Mutating a nanobody against 5-hydroxyisourate hydrolase

The target is 5-hydroxyisourate hydrolase: MKKTASLLMLTTLAFAPAAFSAPAGTLSVHILDQQTGMPPSDVTVTLEKQQQDKWTPIASGKTDHDGRIKSLYPEDQDMQPGVYKVAFKTADYFHGKKLDSFFPEIPVLFTVTRTNEKLHIPLLLSQYGYSTYKGS

The starting nanobody, numbered sequentially like the target, is: EVQLVESGGGLVQTGGSLRLSCTASGSTSDFILWGWYRQVPGTQYELVAGIILSVRKRYEDSVKGRFTISRDNAKNTLYLQMNSLKPEDTGMYYCAGHSDHSEPGSWGQGTQVTVSS

Co-folded model of the target and the binder:
């Protein structure tokens, strides 16, 4: 007989925003440390868009406990076609473990061909090599 | 979820051989890395051998030339042939499979390898 706790939550039902559902995250990334088999948390990943031979900052995030950023592109904006760069700031991760990193960072350039194309960019990471590909 | 079950560990003398098996209970087609990790007590997991993106084999330097990784798609099984075993190869060996849409990866419970001098 657990009856009265639910009643206090009803006062929030009067709030029904009509404006958005924001687009579900259009760009996600995932890092796996292939040397340990564990996902690195708190790794900074930046996103830039190429505009007239310059890189324009769009977003920055840090990986969560699963090594992911689930929505790196701002959710309230349409992701337009163009050339983009994600940069995985992985050197600090290895340096925090007192390990060397051959890479100061790992840039991945990719092309977006459709507005709000859902994209996933995985990174298989090690101190001296990496693999990436278009994820699903 | 894919479940992984290891077998083939045991006690062996220096210079001996073992073959580890890892059988998957589901599709492994999404694995971007399927491999063997080992752990010496008090240390982190270390990749011993892996198959990356279904084609590229990677070995830890200390096992190159002695260990061979392979997979049998019909049996849904990953193998690690370990030859010329040394006492420093002693540890718990884990099979792990990683896909780009799930974390943590699929990990087996481990199989003990003990190499006596």
């Amino acid at each position: 007989m657990k009856k009265t706790a639910s009643l206090l939550m009803l006062t929030t039902l009067a709030f029904a925003p009509a404006a958005f559902s924001a687009p579900a995250g259009t760009l996600s990334v995932h890092i796996l440390d292939q040397q340990t088999g564990m996902p690195p948390s708190d790794v900074t990943v930046t996103l830039e868009k190429q505009q007239q031979d310059k890189w324009t900052p769009i977003a920055s995030g840090k990986t969560d406990h699963d090594g992911r950023i689930k929505s790196l592109y701002p959710e309230d904006q349409d992701m337009q076609p163009g050339v983009y760069k994600v940069a995985f700031k992985t050197a600090d991760y290895f340096h925090g473990k007192k390990l060397d990193s051959f890479f100061p960072e790992i840039p991945v350039l990719f092309t977006v061909t459709r507005t709000n194309e859902k994209l996933h960019i995985p990174l298989l990471l090690s101190q001296y090599g990496y693999s990436t590909y278009k994820g699903s | 979820e894919v479940q992984l079950v290891e077998s083939g560990g045991g006690l062996v003398q220096t210079g001996g051989s073992l073959r580890l098996s890892c059988t998957a209970s589901g599709s492994t087609s999404d694995f971007i890395l399927w491999g063997w990790y080992r752990q010496v007590p008090g240390t982190q997991y270390e990749l011993v051998a892996g198959i990356i993106l279904s084609v590229r084999k990677r070995y830890e330097d200390s096992v190159k030339g002695r260990f061979t990784i392979s997979r049998d798609n019909a049996k849904n099984t990953l193998y690690l042939q370990m030859n010329s075993l040394k006492p420093e190869d002693t540890g718990m060996y884990y099979c792990a499979g990683h896909s780009d849409h799930s974390e943590p990866g699929s990990w087996g419970q481990g199989t003990q390898v003990t190499v006596s001098s």

All structures and effects on binding described here are computed predictions rather than measurements.

The first step mutates the binder from R to L at position 56, R to Y at 58 and H to S at 98. For binding, the combination is predicted to be very harmful. In the parent, R56 hydrogen-bonds to target S131 and H98 rests against target L32 and G37. The variant cannot be placed reliably, so the cause is unclear, and the parent stays.

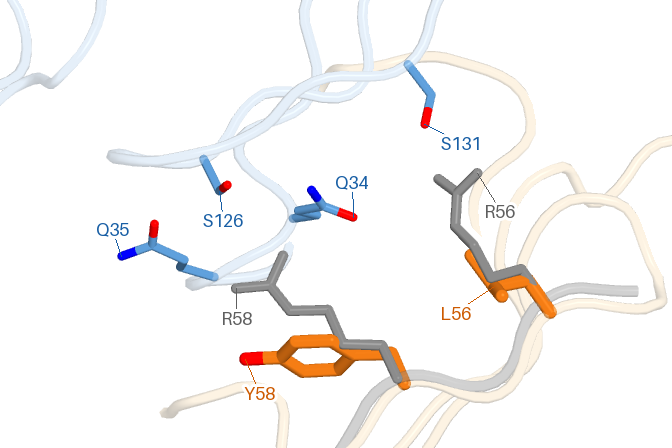
R to L at 56 and R to Y at 58 are overlaid on the parent's pose, with old side chains gray, new ones orange and target Q34, Q35, S126 and S131 blue. Each close-up shows one of several predicted models, with close polar atoms joined by dashes; the text counts only contacts that most of the models share.

With I to V at position 32, H to R at 98 and E to P at 103, the binder is predicted to outperform the parent. R98 keeps contact with target L32 and hydrogen-bonds to the backbone of target G37. V32 still meets target L124, while P103 gives up a hydrogen bond to target H30 and lies against target D66 and R68. No mutation can be credited alone, and all three pass into the new parent.

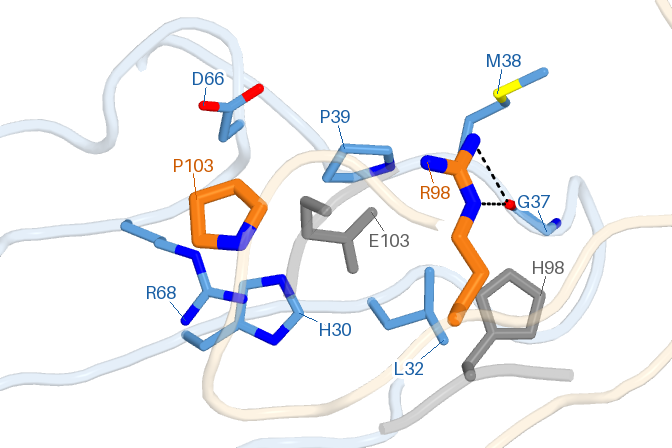
E to P at 103 and H to R at 98, with target H30, L32, G37, D66 and R68.

Owing to V to K at position 32, the modelled complex weakens greatly and has no dependable arrangement. Valine sits against target L124, a nonpolar neighbor that probably suits a charged side chain poorly. Valine stays.

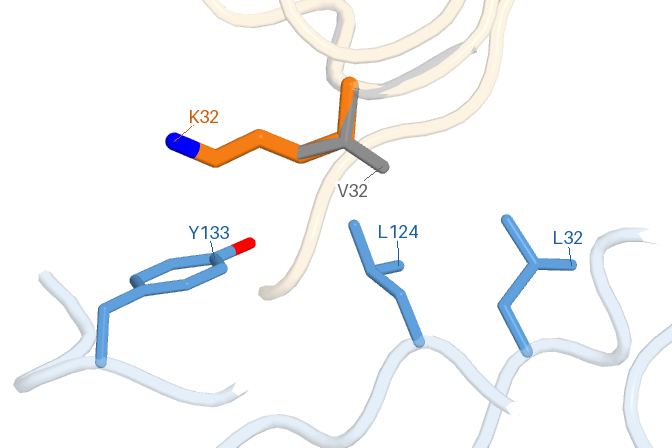
V to K at 32, overlaid on the parent's pose near target L32, L124 and Y133.

For predicted binding, D to E at position 100 with P to Q at 103 is very harmful. The longer glutamate hydrogen-bonds to target S136 instead of Y133, and Q103 lacks proline's contact with target R68. Keeping the charge at 100 may not be enough if the reach changes. Both are dropped.

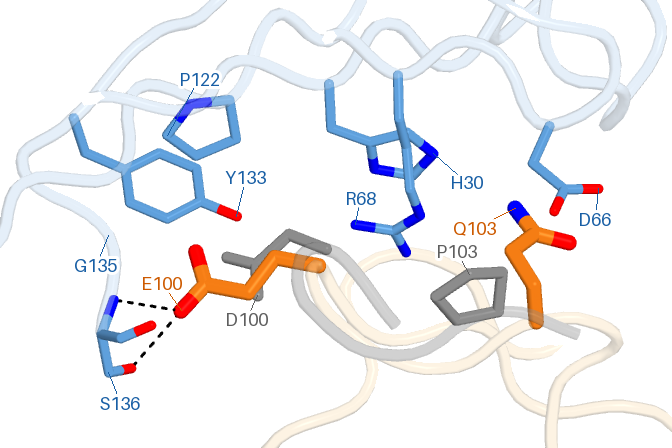
D to E at 100 and P to Q at 103, with target D66, R68, Y133 and S136.

Given R to G at position 58, R to P at 98 and D to E at 100, the binder is expected to underperform the parent. Glycine loses contact with target Q34 and Q35, proline cannot donate a hydrogen bond to target G37, and glutamate again misses the bond to target Y133. The parent is retained.

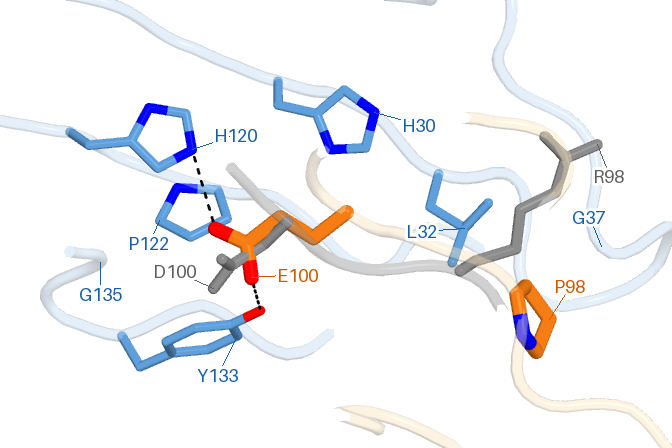
D to E at 100 and R to P at 98, with target L32, G37, H120 and Y133.

Through R to I at position 58 and P to G at 103, the predicted complex weakens. I58 only grazes target Q34, and G103 gives up most of proline's contact with target D66 and R68. Lost packing is a plausible cause, and neither mutation is kept.

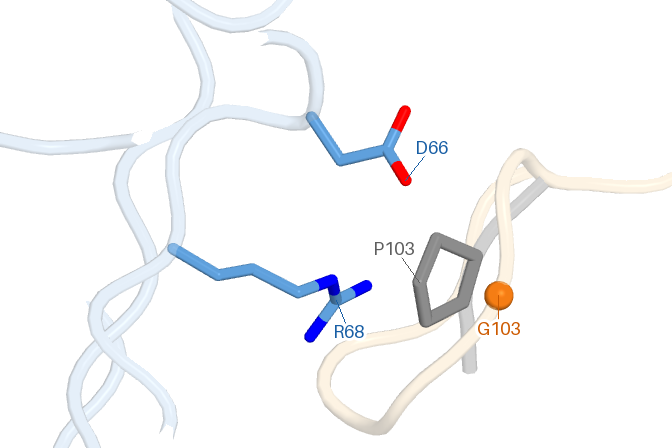
P to G at 103, with target D66 and R68.

For binding, P to G at position 104 is predicted to be beneficial. Proline has no lasting target contact, whereas the glycine backbone hydrogen-bonds to target D66, and binder S99 gains a backbone hydrogen bond to target R68. Glycine's flexibility and free backbone NH may let the loop settle better, although some contacts elsewhere are lost. This variant becomes the parent.

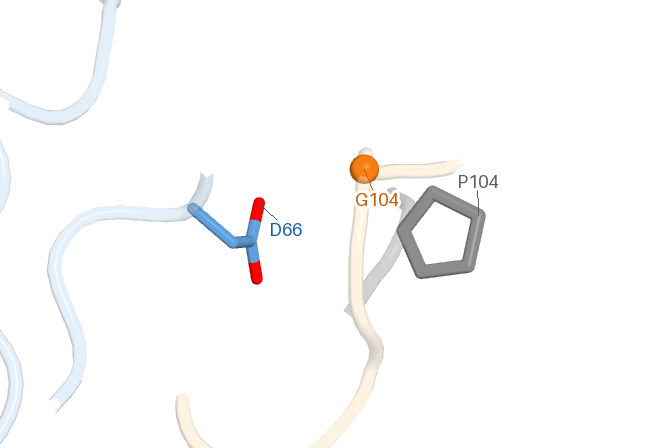
P to G at 104, with target D66.

With R to L at position 56 and D to Y at 100, the binder falls far below the parent in the prediction, and its placement is uncertain. The mutations remove side chains that hydrogen-bond to target Q34 and Y133, and tyrosine may be too bulky for aspartate's place. Both are discarded.

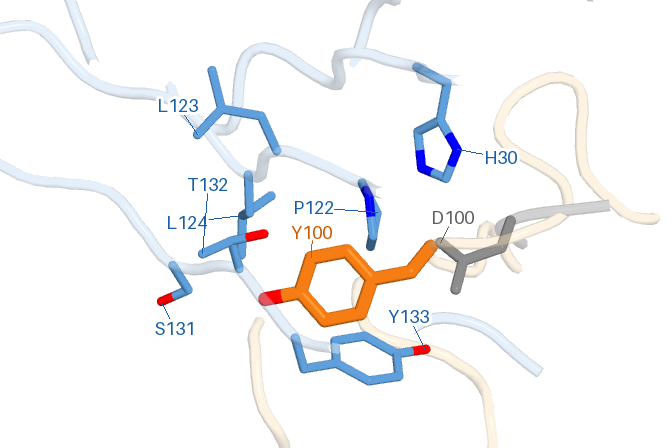
D to Y at 100, with target H30, P122, L124 and Y133.

Owing to G to I at position 104, the computed complex weakens sharply. Isoleucine touches target D66 without the backbone hydrogen bond, and binder S99 and D100 lose their backbone bonds to target R68. A branched side chain here probably disturbs the wider loop, so glycine stays.

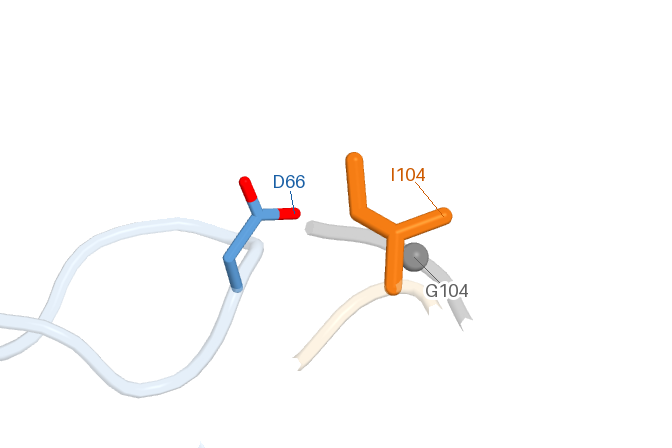
G to I at 104, with target D66.

For modelled binding, V to I at position 32, R to G at 98 and D to N at 100 are together very harmful. Glycine removes the side chain lying against target L32, and asparagine removes the charge beside target H120 and Y133. No trustworthy structure emerges to show which matters, and the parent stands.

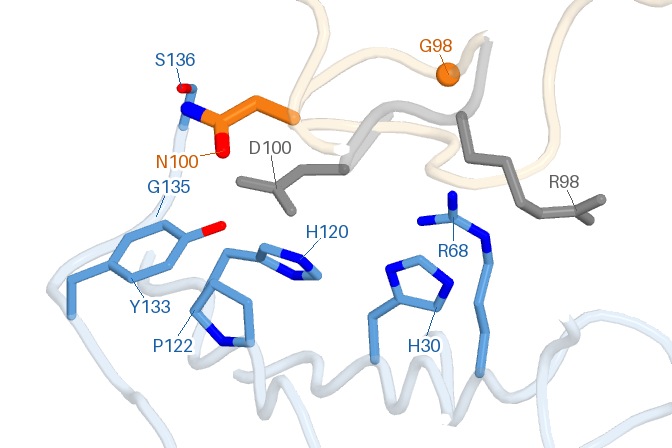
D to N at 100 and R to G at 98, overlaid on the parent's pose near target R68, H120, P122 and Y133.

Carrying R to T at position 58 and S to V at 102, the binder is predicted to outperform the parent. T58 trades arginine's packing against target Q35 for a glancing contact with Q34, and V102, like serine, only brushes target D66 and R68. These contacts do not explain the gain. Both mutations enter the parent.

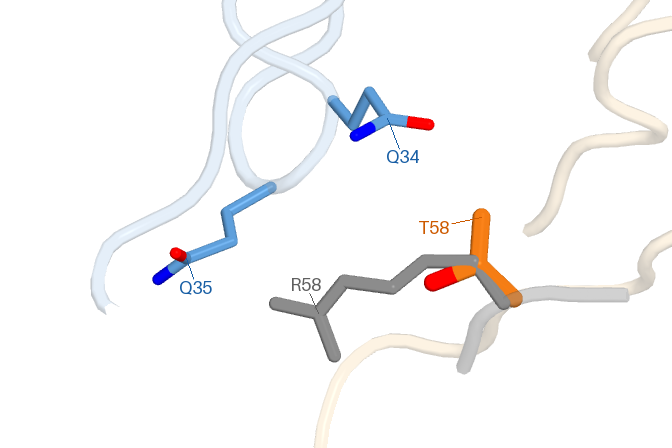
R to T at 58, with target Q34 and Q35.

As a result of L to Y at position 53, the modelled complex weakens. Tyrosine keeps leucine's contact with target L124 and also reaches target S131 and Y133. Touching more of the target is thus no guarantee of improvement, and the contacts leave this loss unexplained. Leucine stays.

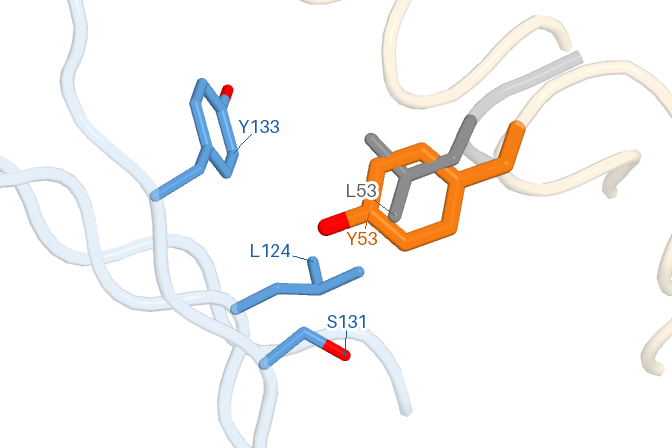
L to Y at 53, with target L124, S131 and Y133.

For binding, R to T at position 98 is predicted to be very harmful. Threonine still meets target L32 but loses the hydrogen bond to the backbone of target G37. Binder Y37 also shifts its hydrogen bond from target G37 to Q34, and binder L33 leaves target L32. Arginine's long reach appears to organize this patch, and it is kept.

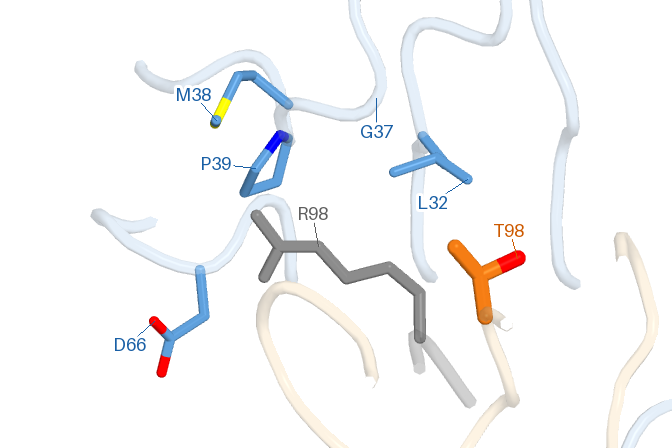
R to T at 98, with target L32, G37 and M38.

With L to I at position 53, S to A at 99 and D to R at 100, the binder is expected to do far worse than the parent. A long, positive side chain may not fit where aspartate meets target H120, P122 and Y133, but the modelled arrangement is too uncertain to confirm this. None is carried forward.

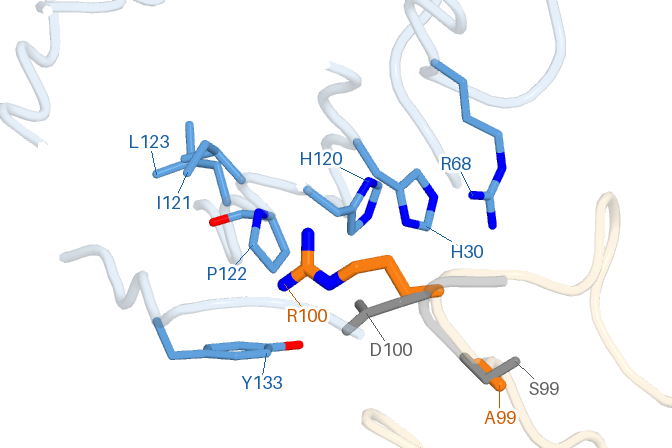
D to R at 100 and S to A at 99, overlaid on the parent's pose near target R68, H120, P122 and Y133.

Owing to V to K at position 32, S to R at 99 and D to E at 100, the predicted complex weakens greatly. K32 does reach target L124, and the backbone bonds to target R68 survive, but E100 leaves target P122 and Y133 and hydrogen-bonds to target H120. That shift and lysine's charge may both contribute. The parent is unchanged.

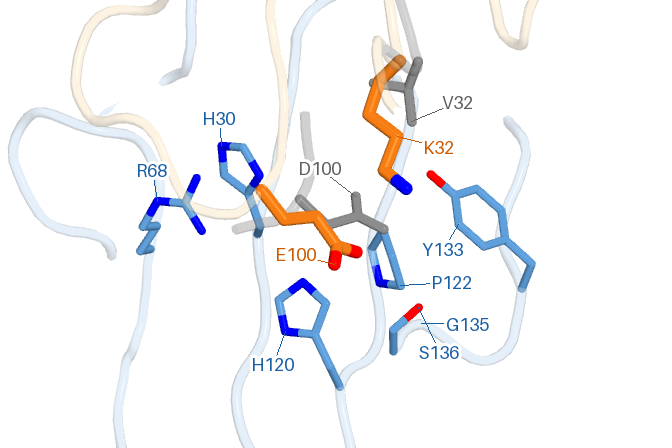
D to E at 100 and V to K at 32, with target R68, H120, P122 and Y133.

For computed binding, V to T at position 32, I to L at 52 and G to R at 104 are together very harmful. R104 gains a salt bridge to target D66 and a hydrogen bond to target H65. However, the backbone bonds from binder 104 to target D66 and from binder S99 to target R68 disappear, and T32 scarcely reaches target L124. The gains apparently cannot offset these losses, and the variant is dropped.

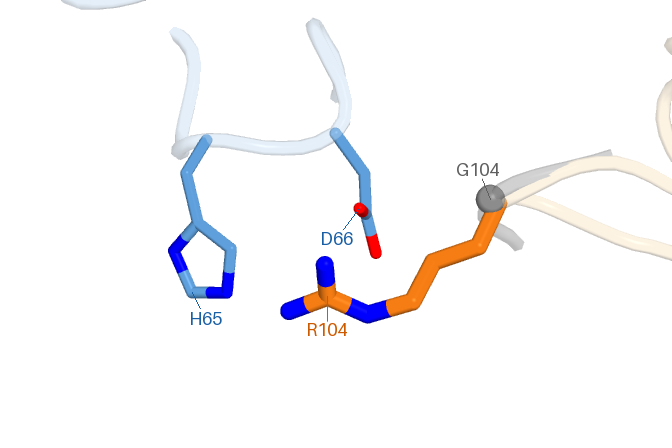
G to R at 104, with target H65 and D66.

Given V to F at position 32 and D to L at 100, the binder is predicted to fall far short of the parent. Phenylalanine spreads across target H30, L32 and L124, but leucine loses contact with target H120 and cannot supply aspartate's hydrogen bond to target Y133. The polar loss may outweigh the added packing, and neither is kept.

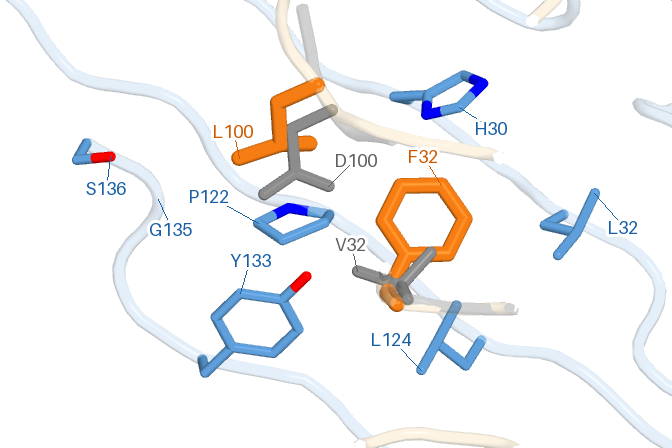
D to L at 100 and V to F at 32, with target H30, L32, P122, L124 and Y133.

The best design differs from the start by V32, T58, R98, V102, P103 and G104. It is predicted to bind far better, with a confidently modelled interface, and its sequence is: EVQLVESGGGLVQTGGSLRLSCTASGSTSDFVLWGWYRQVPGTQYELVAGIILSVRKTYEDSVKGRFTISRDNAKNTLYLQMNSLKPEDTGMYYCAGRSDHVPGGSWGQGTQVTVSS

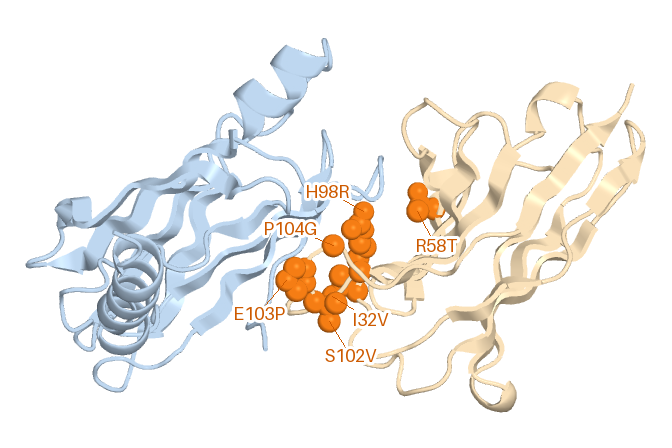
The whole final complex, with the target pale blue, the binder pale orange and side chains that differ from the start as orange spheres.

The predictions favor a binder anchored by its third binding loop, CDR3. Position 98 calls for arginine, long enough to lie against target L32 and hydrogen-bond to target G37. Position 104 favors glycine, whose backbone bonds to target D66 while those of binder 99 and 100 bond to target R68. Position 100 appears to need the short, acidic aspartate beside target H120, P122 and Y133: every replacement fares worse, though none is tested alone.

Around this loop, the predictions favor modest nonpolar side chains against target L124, valine at 32 and leucine at 53. Binder L33, Y37, L47, I52 and R56 cover the target stretch from L32 to M38, though their individual preferences are not established. The changes to avoid are lysine at 32, tyrosine at 53, a short side chain at 98 and bulk at 104, along with added contacts that cost the loop its hydrogen bonds.